Designing a nanobody against a MoaD/ThiS family protein

The target is a MoaD/ThiS family protein from Euryarchaeota, or possibly one domain of it. The binder is a 112-residue nanobody (VHH).

Target sequence: MLSQFFHLSEEDKIKIKVKLSAYYREIVGKKELNMELKEKITVNELMKMLVAEYPKLSEFTDYTMILLNHVYSDGTELIEDGDEIALFPPLDGG

Starting nanobody: EVQLVESGGGLVQAGGSLRLSCVASGITLSDDVLAWYRQPPGNERDWVATILRSITYIADSVKGRFTVSRDNAKNTLYLQMNSLEPEDTATYYCWDVNYKIWGQGTLVTVSS

In silico complex, binder last:
């Protein structure tokens, strides 16, 4: 049935939560952000979008530990609707 | 050498429109996260818009009036500003997040 192949998504927005601790919270001014993404992006792309809105974060991005749904992220994962991303500073440099 | 150069600013009456350009040299913008900022006289730089590929985000204060776009063939970022208000008076900067570089800025003055 051809109509099934022309289905247009009515809602492409992806809703995520970004949890901010320590220095990230101070820069952004919030403990968490509820963000709407218009399409899937990688964790690395999300980090760059945050820096685009909060340039002071650029000093810390190379040192940021990132959890995607409580699992360490290397930045390459695609973010899905409902995902939780947590940003942590390097706690001991260790 | 990597460089961003804004242009298209000037004096415009309230309600008018301007289109700003940010031309990059030394890099290709196609996959970079790019943003527009503005600095009103005597104030800090404020975020205006972000673009990643074709995905755009616009600050609430200008949503519905400003749009951001990119022409990869011309290596250029654009900001279309409509229904300008005196409060939009500022120096407008482009920001390449991937390379961590700012342009020099272009002044927009909106008169009543």
């Amino acid at each position: 049935m051809l109509s099934q192949f022309f289905h247009l998504s009515e809602e492409d927005k992806i809703k995520i939560k970004v949890k901010l601790s320590a220095y990230y919270r101070e820069i952004v001014g919030k403990k968490e952000l509820n963000m709407e993404l218009k399409e899937k992006i990688t964790v690395n792309e999300l980090m760059k979008m945050l820096v685009a809105e909060y340039p002071k974060l650029s000093e810390f991005t190379d040192y940021t530990m990132i959890l995607l749904n409580h699992v360490y992220s290397d930045g390459t994962e695609l973010i899905e609707d409902g995902d939780e991303i947590a940003l942590f500073p390097p706690l001991d440099g260790g | 050498e990597v460089q961003l150069v804004e242009s298209g600013g000037g004096l415009v009456q309230a309600g008018g429109s301007l289109r700003l350009s940010c031309v990059a040299s030394g890099i290709t913008l196609s996959d970079d996260v790019l943003a527009w900022y503005r600095q009103p006289p005597g104030n800090e730089r404020d975020w205006v818009a972000t673009i990643l590929r074709s995905i755009t985000y616009i600050a609430d204060s200008v949503k519905g009036r400003f749009t951001v776009s990119r022409d990869n063939a011309k290596n250029t970022l654009y900001l279309q500003m409509n229904s300008l208000e005196p409060e939009d008076t500022a120096t407008y900067y482009c920001w390449d997040v991937n390379y961590k570089i700012w342009g020099q800025g272009t002044l927009v003055t909106v008169s009543s």

The site spans the target's strand residues Met35 and Leu37, a loop from Lys38 to Ile41, and helical residues from Glu45 to Pro55, mixing charged and nonpolar side chains. Numbering runs sequentially along each chain and follows no antibody scheme.

All structures and binding effects here are predicted by computer, not measured in a laboratory. Each trial changes the parent, meaning the best nanobody so far, and is compared with it.

1. Problem: What does L52T do in the nanobody's CDR2 loop? Solution: The variant ranks far lower, and the starting design remains the parent. Leu52 rests against the target's Glu45 and Met49, whereas the threonine variant has no reliable pose. A shorter, more polar side chain probably covers this patch poorly.

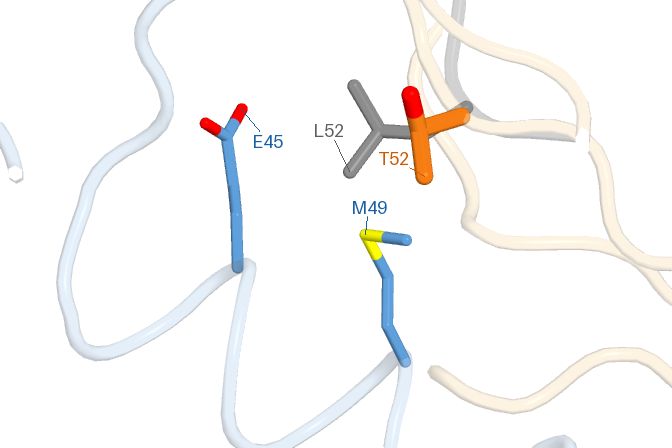
L52T overlaid on the parent's pose near target Glu45 and Met49, with the old side chain gray, the new one orange and target residues blue. Only one of the repeated predictions is pictured each time, with dashes for its possible hydrogen bonds; a bond that most other predictions lack is treated as absent in the text.

2. Problem: How does T50N, also in CDR2, fare? Solution: It is predicted to be advantageous and is carried forward. Thr50 touches the target's Ala52. Asn50 keeps that contact, reaches Met49 and hydrogen-bonds to its backbone, while the nanobody's Trp95 gains contact with target Val51 and Ala52. The amide plausibly supplies a polar anchor while fitting snugly against the helix.

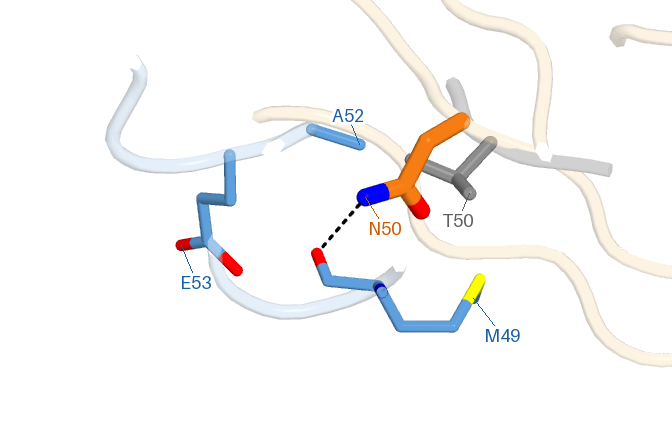
T50N beside target Met49, Ala52 and Glu53.

3. Problem: What happens with L52I+V97I, in CDR2 and CDR3? Solution: The pair is predicted to be highly damaging and is dropped. In the parent, Leu52 meets target Ile41, Glu45 and Met49, and Val97 meets Lys48, Val51 and Ala52. The variant cannot be placed with confidence. Both changes preserve hydrophobicity, so shape may be at issue, though either could be responsible.

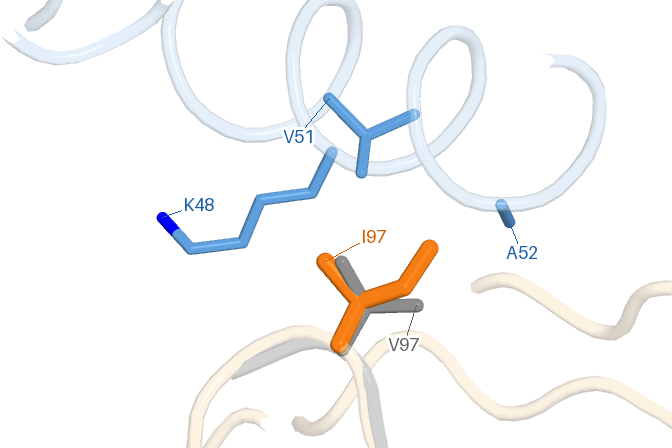
V97I overlaid on the parent's pose near target Lys48, Val51 and Ala52.

4. Problem: How does L52V+N98S, in the same two loops, compare? Solution: It is far inferior by the score, so the parent stays. Valine shortens the side chain facing target Ile41, Glu45 and Met49, and serine shortens the one against Lys48. No dependable pose emerges. Lost reach is a possible cause, but the changes cannot be judged separately.

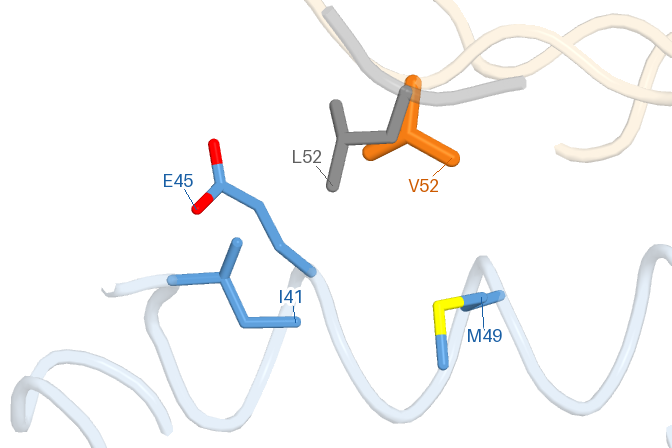
L52V beside target Ile41, Glu45 and Met49.

5. Problem: What about V33L+L52V, in CDR1 and CDR2? Solution: This variant is expected to be a much weaker binder and is discarded. The parent's Val33 lies against target Lys48 and Met49, with Leu52 also touching Met49. Enlarging one while shrinking the other leaves the pose uncertain. L52V is shared with trial 4, which makes it a suspect without isolating it.

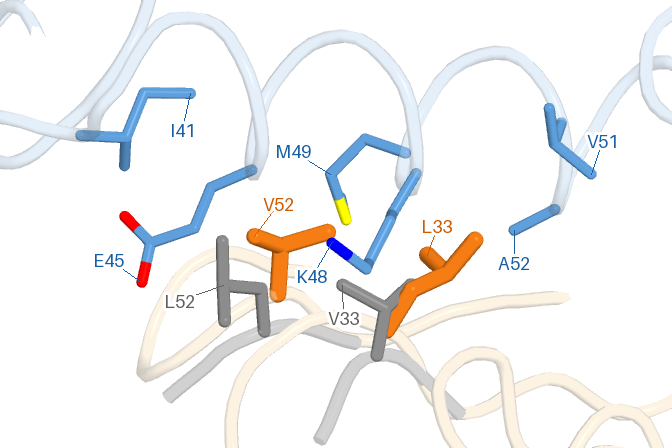
V33L+L52V overlaid on the parent's pose near target Ile41, Glu45, Lys48 and Met49.

6. Problem: What follows from Y57F+V97R, in CDR2 and CDR3? Solution: The design ranks far lower and is set aside. Tyr57 contacts target Met35 and Met49 and hydrogen-bonds to the Glu36 backbone. Phenylalanine lacks its hydroxyl, while Arg97 brings bulk and positive charge to where valine sits by target Lys48, Val51 and Ala52. Either change might explain why no convincing pose is found.

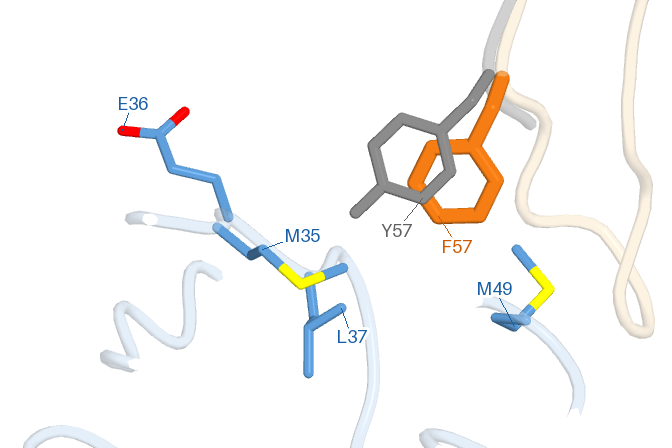
Y57F overlaid on the parent's pose near target Met35, Glu36, Leu37 and Met49.

7. Problem: How does N50G+N98V, in CDR2 and CDR3, turn out? Solution: It is inferior by the score and is not kept. Gly50 makes no lasting contact, giving up asparagine's hydrogen bond and packing, while Val98 still touches target Lys48. The nanobody's Tyr57 picks up a bond to the Met49 backbone, but Val33 loses touch with that residue. The contacts point toward position 50, although the pairing leaves this unproven.

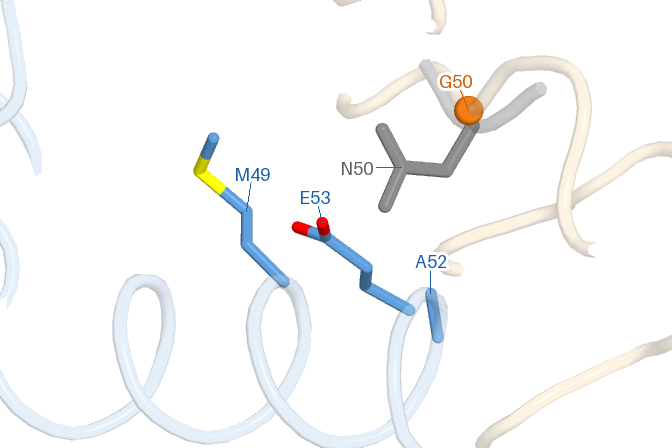
N50G beside target Met49, Ala52 and Glu53.

8. Problem: What is the effect of Y57R in CDR2? Solution: The variant is expected to be a much stronger binder and becomes the parent. Arg57 retains tyrosine's contacts with target Met35 and Met49 and trades the Glu36 backbone bond for a salt bridge to Glu53. The nanobody's Ile55 also gains contact with target Ile41. Arginine seems suited here because its long stem can lie along the methionines while its charged tip reaches the glutamate.

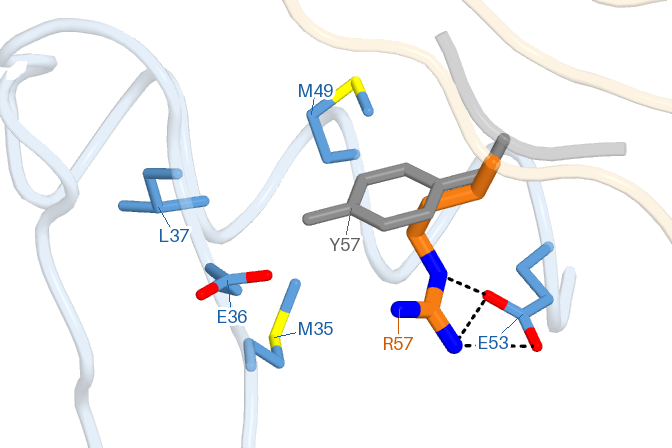
Y57R among target Met35, Glu36, Met49 and Glu53.

9. Problem: What does R53I do in CDR2? Solution: It is predicted to be severely damaging, and the parent is unchanged. Arg53 forms salt bridges with target Glu39 and Glu45 and hydrogen-bonds to the Lys40 backbone. Isoleucine merely leans on Glu39, and neighboring Ser54 loses its backbone bond to that residue. A nonpolar side chain apparently cannot satisfy this acidic spot.

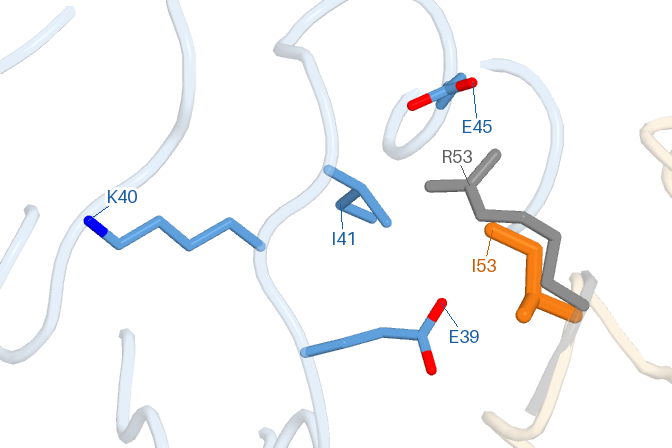
R53I near target Glu39, Lys40, Ile41 and Glu45.

10. Problem: How does an aromatic ring, L52Y, fare in CDR2? Solution: The variant ranks lower and is left behind. Leucine touches target Glu45 and Met49, whereas tyrosine touches Lys48 and Met49. The nanobody's Asn50 and Arg57 lose their packing against Met49, though Ile55 gains some, and Trp95 parts from target Val51. The larger ring appears to disturb the surrounding fit.

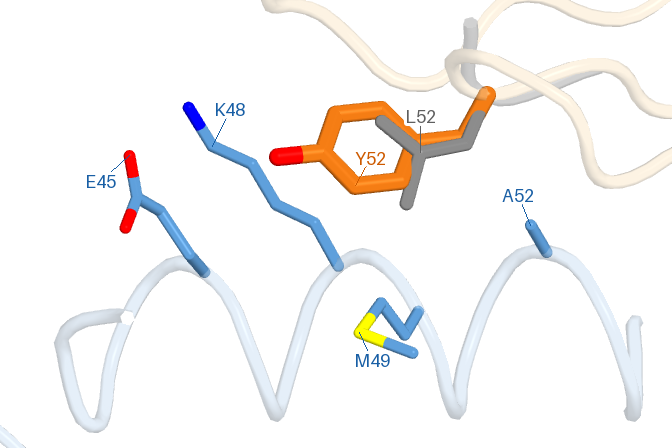
L52Y near target Glu45, Lys48, Met49 and Ala52, with the parent overlaid on the variant's pose.

11. Problem: What comes of S54T in CDR2? Solution: It is predicted to be tolerated, ranking about level with the parent, which is retained. Ser54 hydrogen-bonds to target Glu39 through both backbone and side chain. Thr54 keeps only the side-chain bond, and Ile55 loses contact with target Ile41. Preserving a small hydroxyl-bearing residue may be enough here.

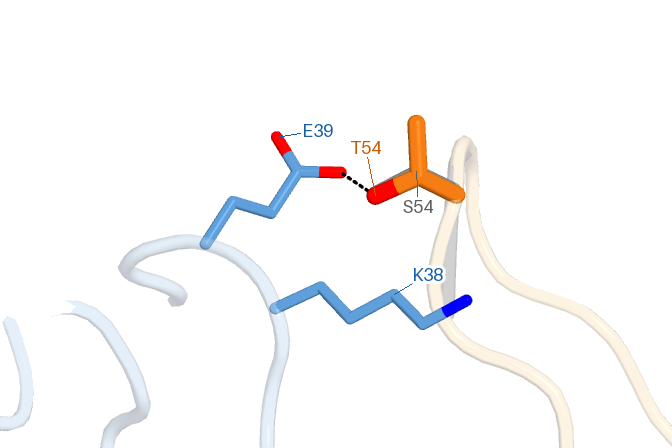
S54T beside target Lys38 and Glu39.

12. Problem: What happens with R53Y in CDR2? Solution: The design is far inferior by the score and is dropped. Its pose is too uncertain to read contacts from. Tyrosine can donate a hydrogen bond, but it lacks the charge that pairs arginine with target Glu39 and Glu45, a likely reason for the decline.

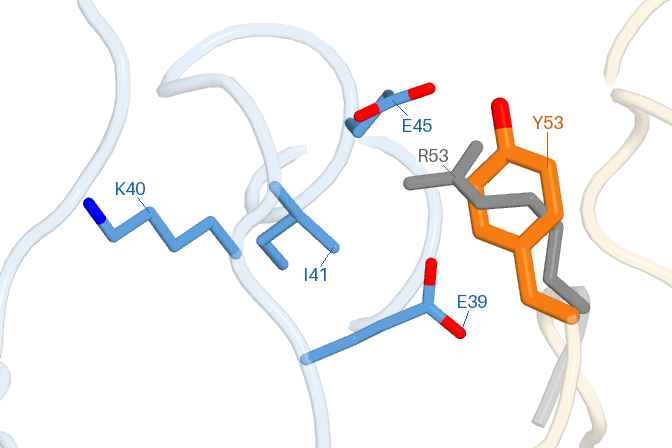
R53Y overlaid on the parent's pose near target Glu39, Lys40, Ile41 and Glu45.

13. Problem: How does R53H compare at that position? Solution: It is expected to be a weaker binder, so Arg53 stays. Histidine touches target Glu39 but makes neither the salt bridges nor the Lys40 backbone bond. Trp95 in CDR3 also loses target Val51, Ala52 and Pro55. Shorter and mostly uncharged at neutral pH, histidine probably cannot bridge the glutamates.

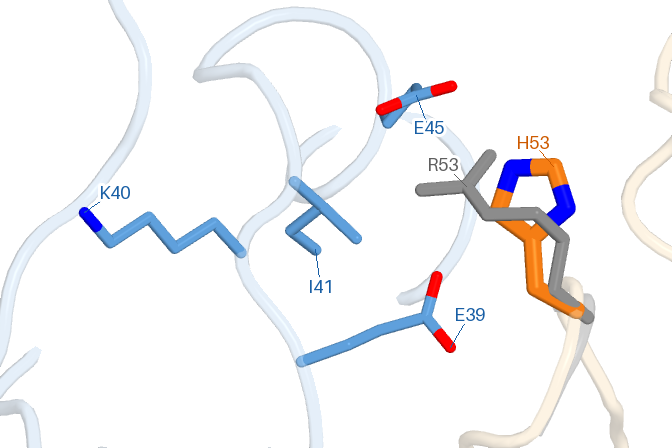
R53H near target Glu39, Lys40, Ile41 and Glu45.

14. Problem: What does L52G do in CDR2? Solution: The variant ranks far lower and is discarded. Glycine removes the side chain that covers target Glu45 and Met49, and no trustworthy pose remains. Together with the threonine and tyrosine results, this suggests the patch needs nonpolar bulk of about leucine's size.

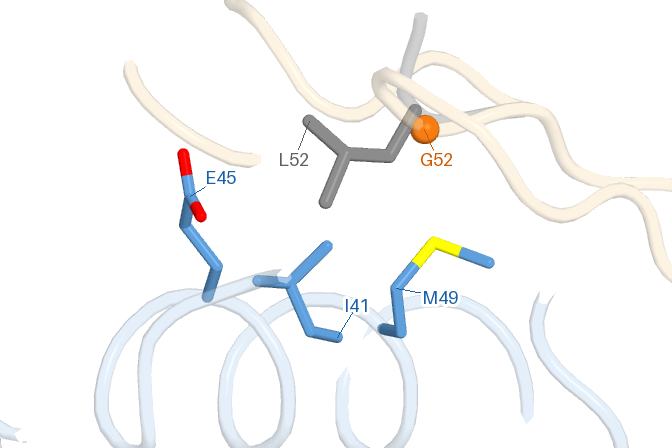
L52G overlaid on the parent's pose near target Ile41, Glu45 and Met49.

15. Problem: What is the effect of S54N in CDR2? Solution: It is inferior by the score, and serine is kept. Asn54 still hydrogen-bonds to target Glu39, but without serine's backbone bond. Threonine loses that same bond at no evident cost, so the contacts do not explain the difference.

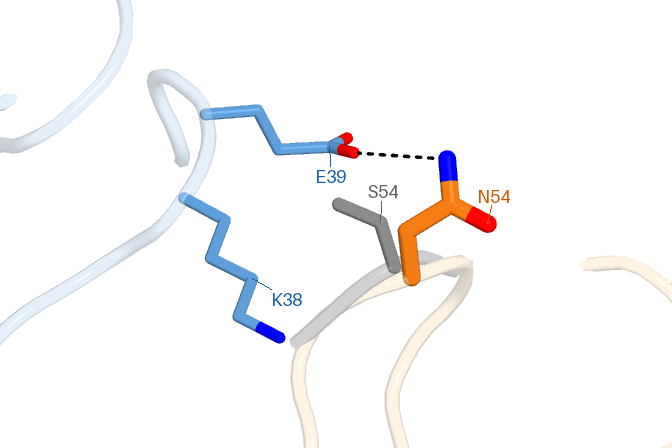
S54N beside target Lys38 and Glu39.

16. Problem: How does R53L fare in CDR2? Solution: This design is expected to be a much weaker binder and is not adopted. Leucine touches target Glu39 but forfeits arginine's salt bridges and Lys40 backbone bond, while Trp95 loses target Val51 and Ala52. Each replacement tried here gives up both charge and reach, so either or both may matter.

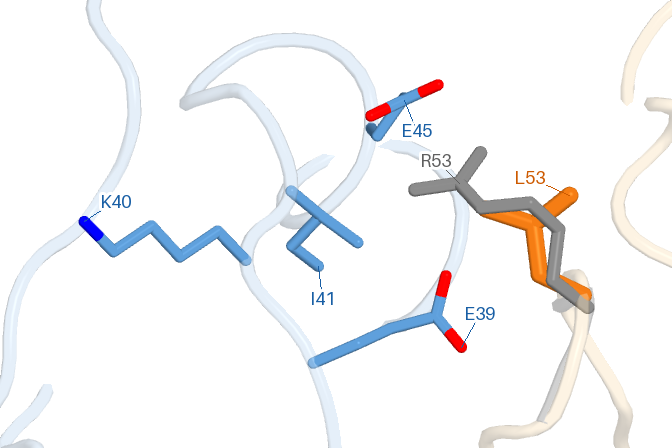
R53L near target Glu39, Lys40, Ile41 and Glu45.

17. Problem: What follows from I55T+R57K, both in CDR2? Solution: The pair is predicted to be damaging, and the parent stands. Ile55 rests on target Leu37, Glu39 and Ile41; threonine keeps only Leu37 and adds a bond to the Lys38 backbone. Lys57 preserves the Glu53 salt bridge but loses arginine's contacts with Met35 and Met49. Reduced packing is a plausible cause, though neither change is tested alone.

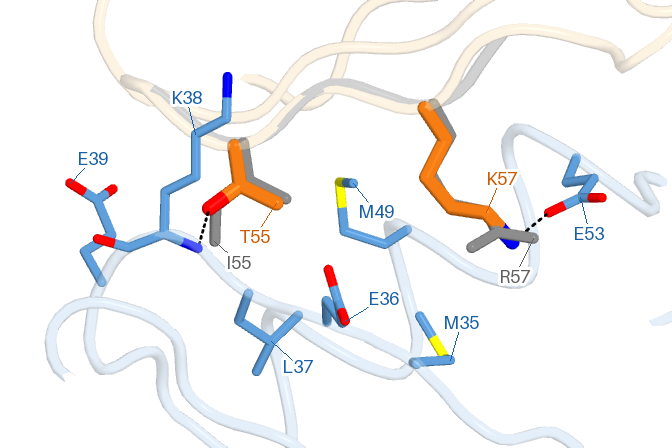
I55T+R57K near target Met35, Leu37, Lys38, Glu39, Met49 and Glu53.

18. Problem: What does D31N+K100N, in CDR1 and CDR3, do? Solution: The variant ranks higher and becomes the parent. Each change swaps a charged side chain for a neutral amide, but neither position holds a steady contact with the target in parent or variant. The contacts therefore offer no explanation, and neither change can be credited alone.

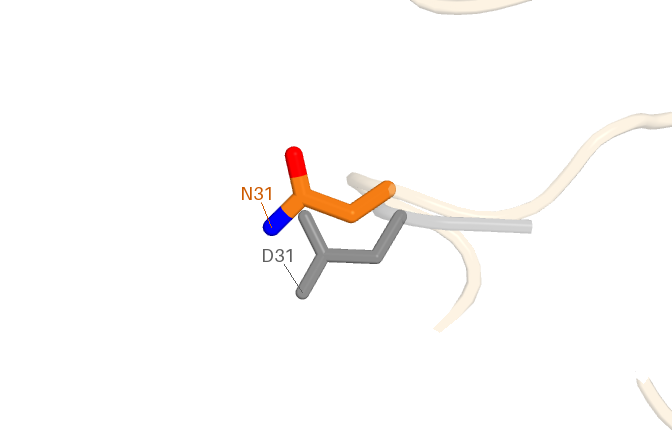
D31N, with no target residue close enough to be drawn.

19. Problem: How does N98L in CDR3 turn out? Solution: It is expected to be a weaker binder and is not kept. Asn98 lies against target Lys48, whereas leucine finds no stable contact. The nanobody's Asp32 gains a salt bridge to Lys48 and Ile55 reaches Met49, but Asn50 loses its packing against Met49 and Ala52, and Trp95 loses Pro55. The change seems to shift the fit along the helix unfavorably.

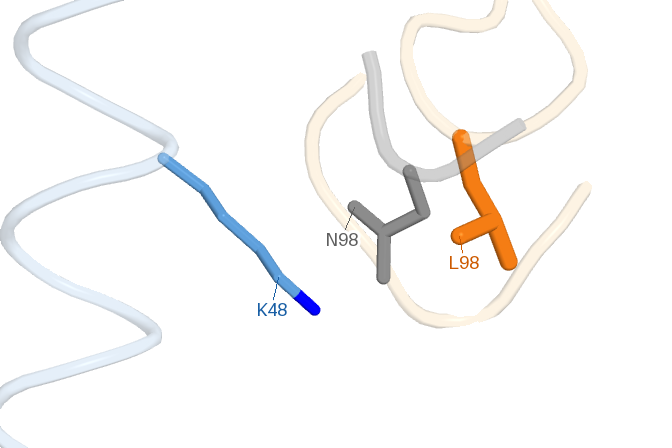
N98L beside target Lys48.

The best design overall comes from trial 18 and carries D31N+T50N+Y57R+K100N. It ranks far higher than the starting nanobody, and its modelled interface is confident.

Final nanobody: EVQLVESGGGLVQAGGSLRLSCVASGITLSNDVLAWYRQPPGNERDWVANILRSITRIADSVKGRFTVSRDNAKNTLYLQMNSLEPEDTATYYCWDVNYNIWGQGTLVTVSS

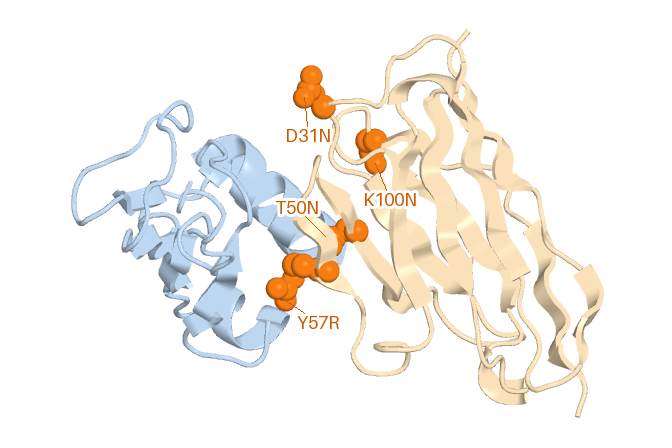
The whole final complex, with the target pale blue, the nanobody pale orange and side chains that differ from the start as orange spheres.

For this target, the predictions favor a CDR2 that combines positive charge with close packing. Arg53 pairs with target Glu39 and Glu45, while Arg57 pairs with Glu53 and lies along Met49. Leu52 supplies a medium-sized nonpolar side chain against Ile41, Glu45 and Met49, and Asn50 offers an amide to the Met49 backbone. Position 54 suits serine or threonine beside Glu39. Nonpolar Ile55 covers Leu37 and Ile41, though its contribution is not isolated.

Outside CDR2, the nanobody's Val33, Tyr37, Trp47, Trp95, Val97 and Asn98 line the target's helical surface from Lys48 to Pro55. Of these, only Asn98 is changed alone, and it is preferred to leucine. The asparagines at 31 and 100 are favored as a pair, for reasons unknown.

The predictions argue against uncharged residues at 53, against shrinking Leu52 or replacing it with tyrosine, and against asparagine at 54. They also counsel against accepting a new polar contact when it costs packing around the target's Met49.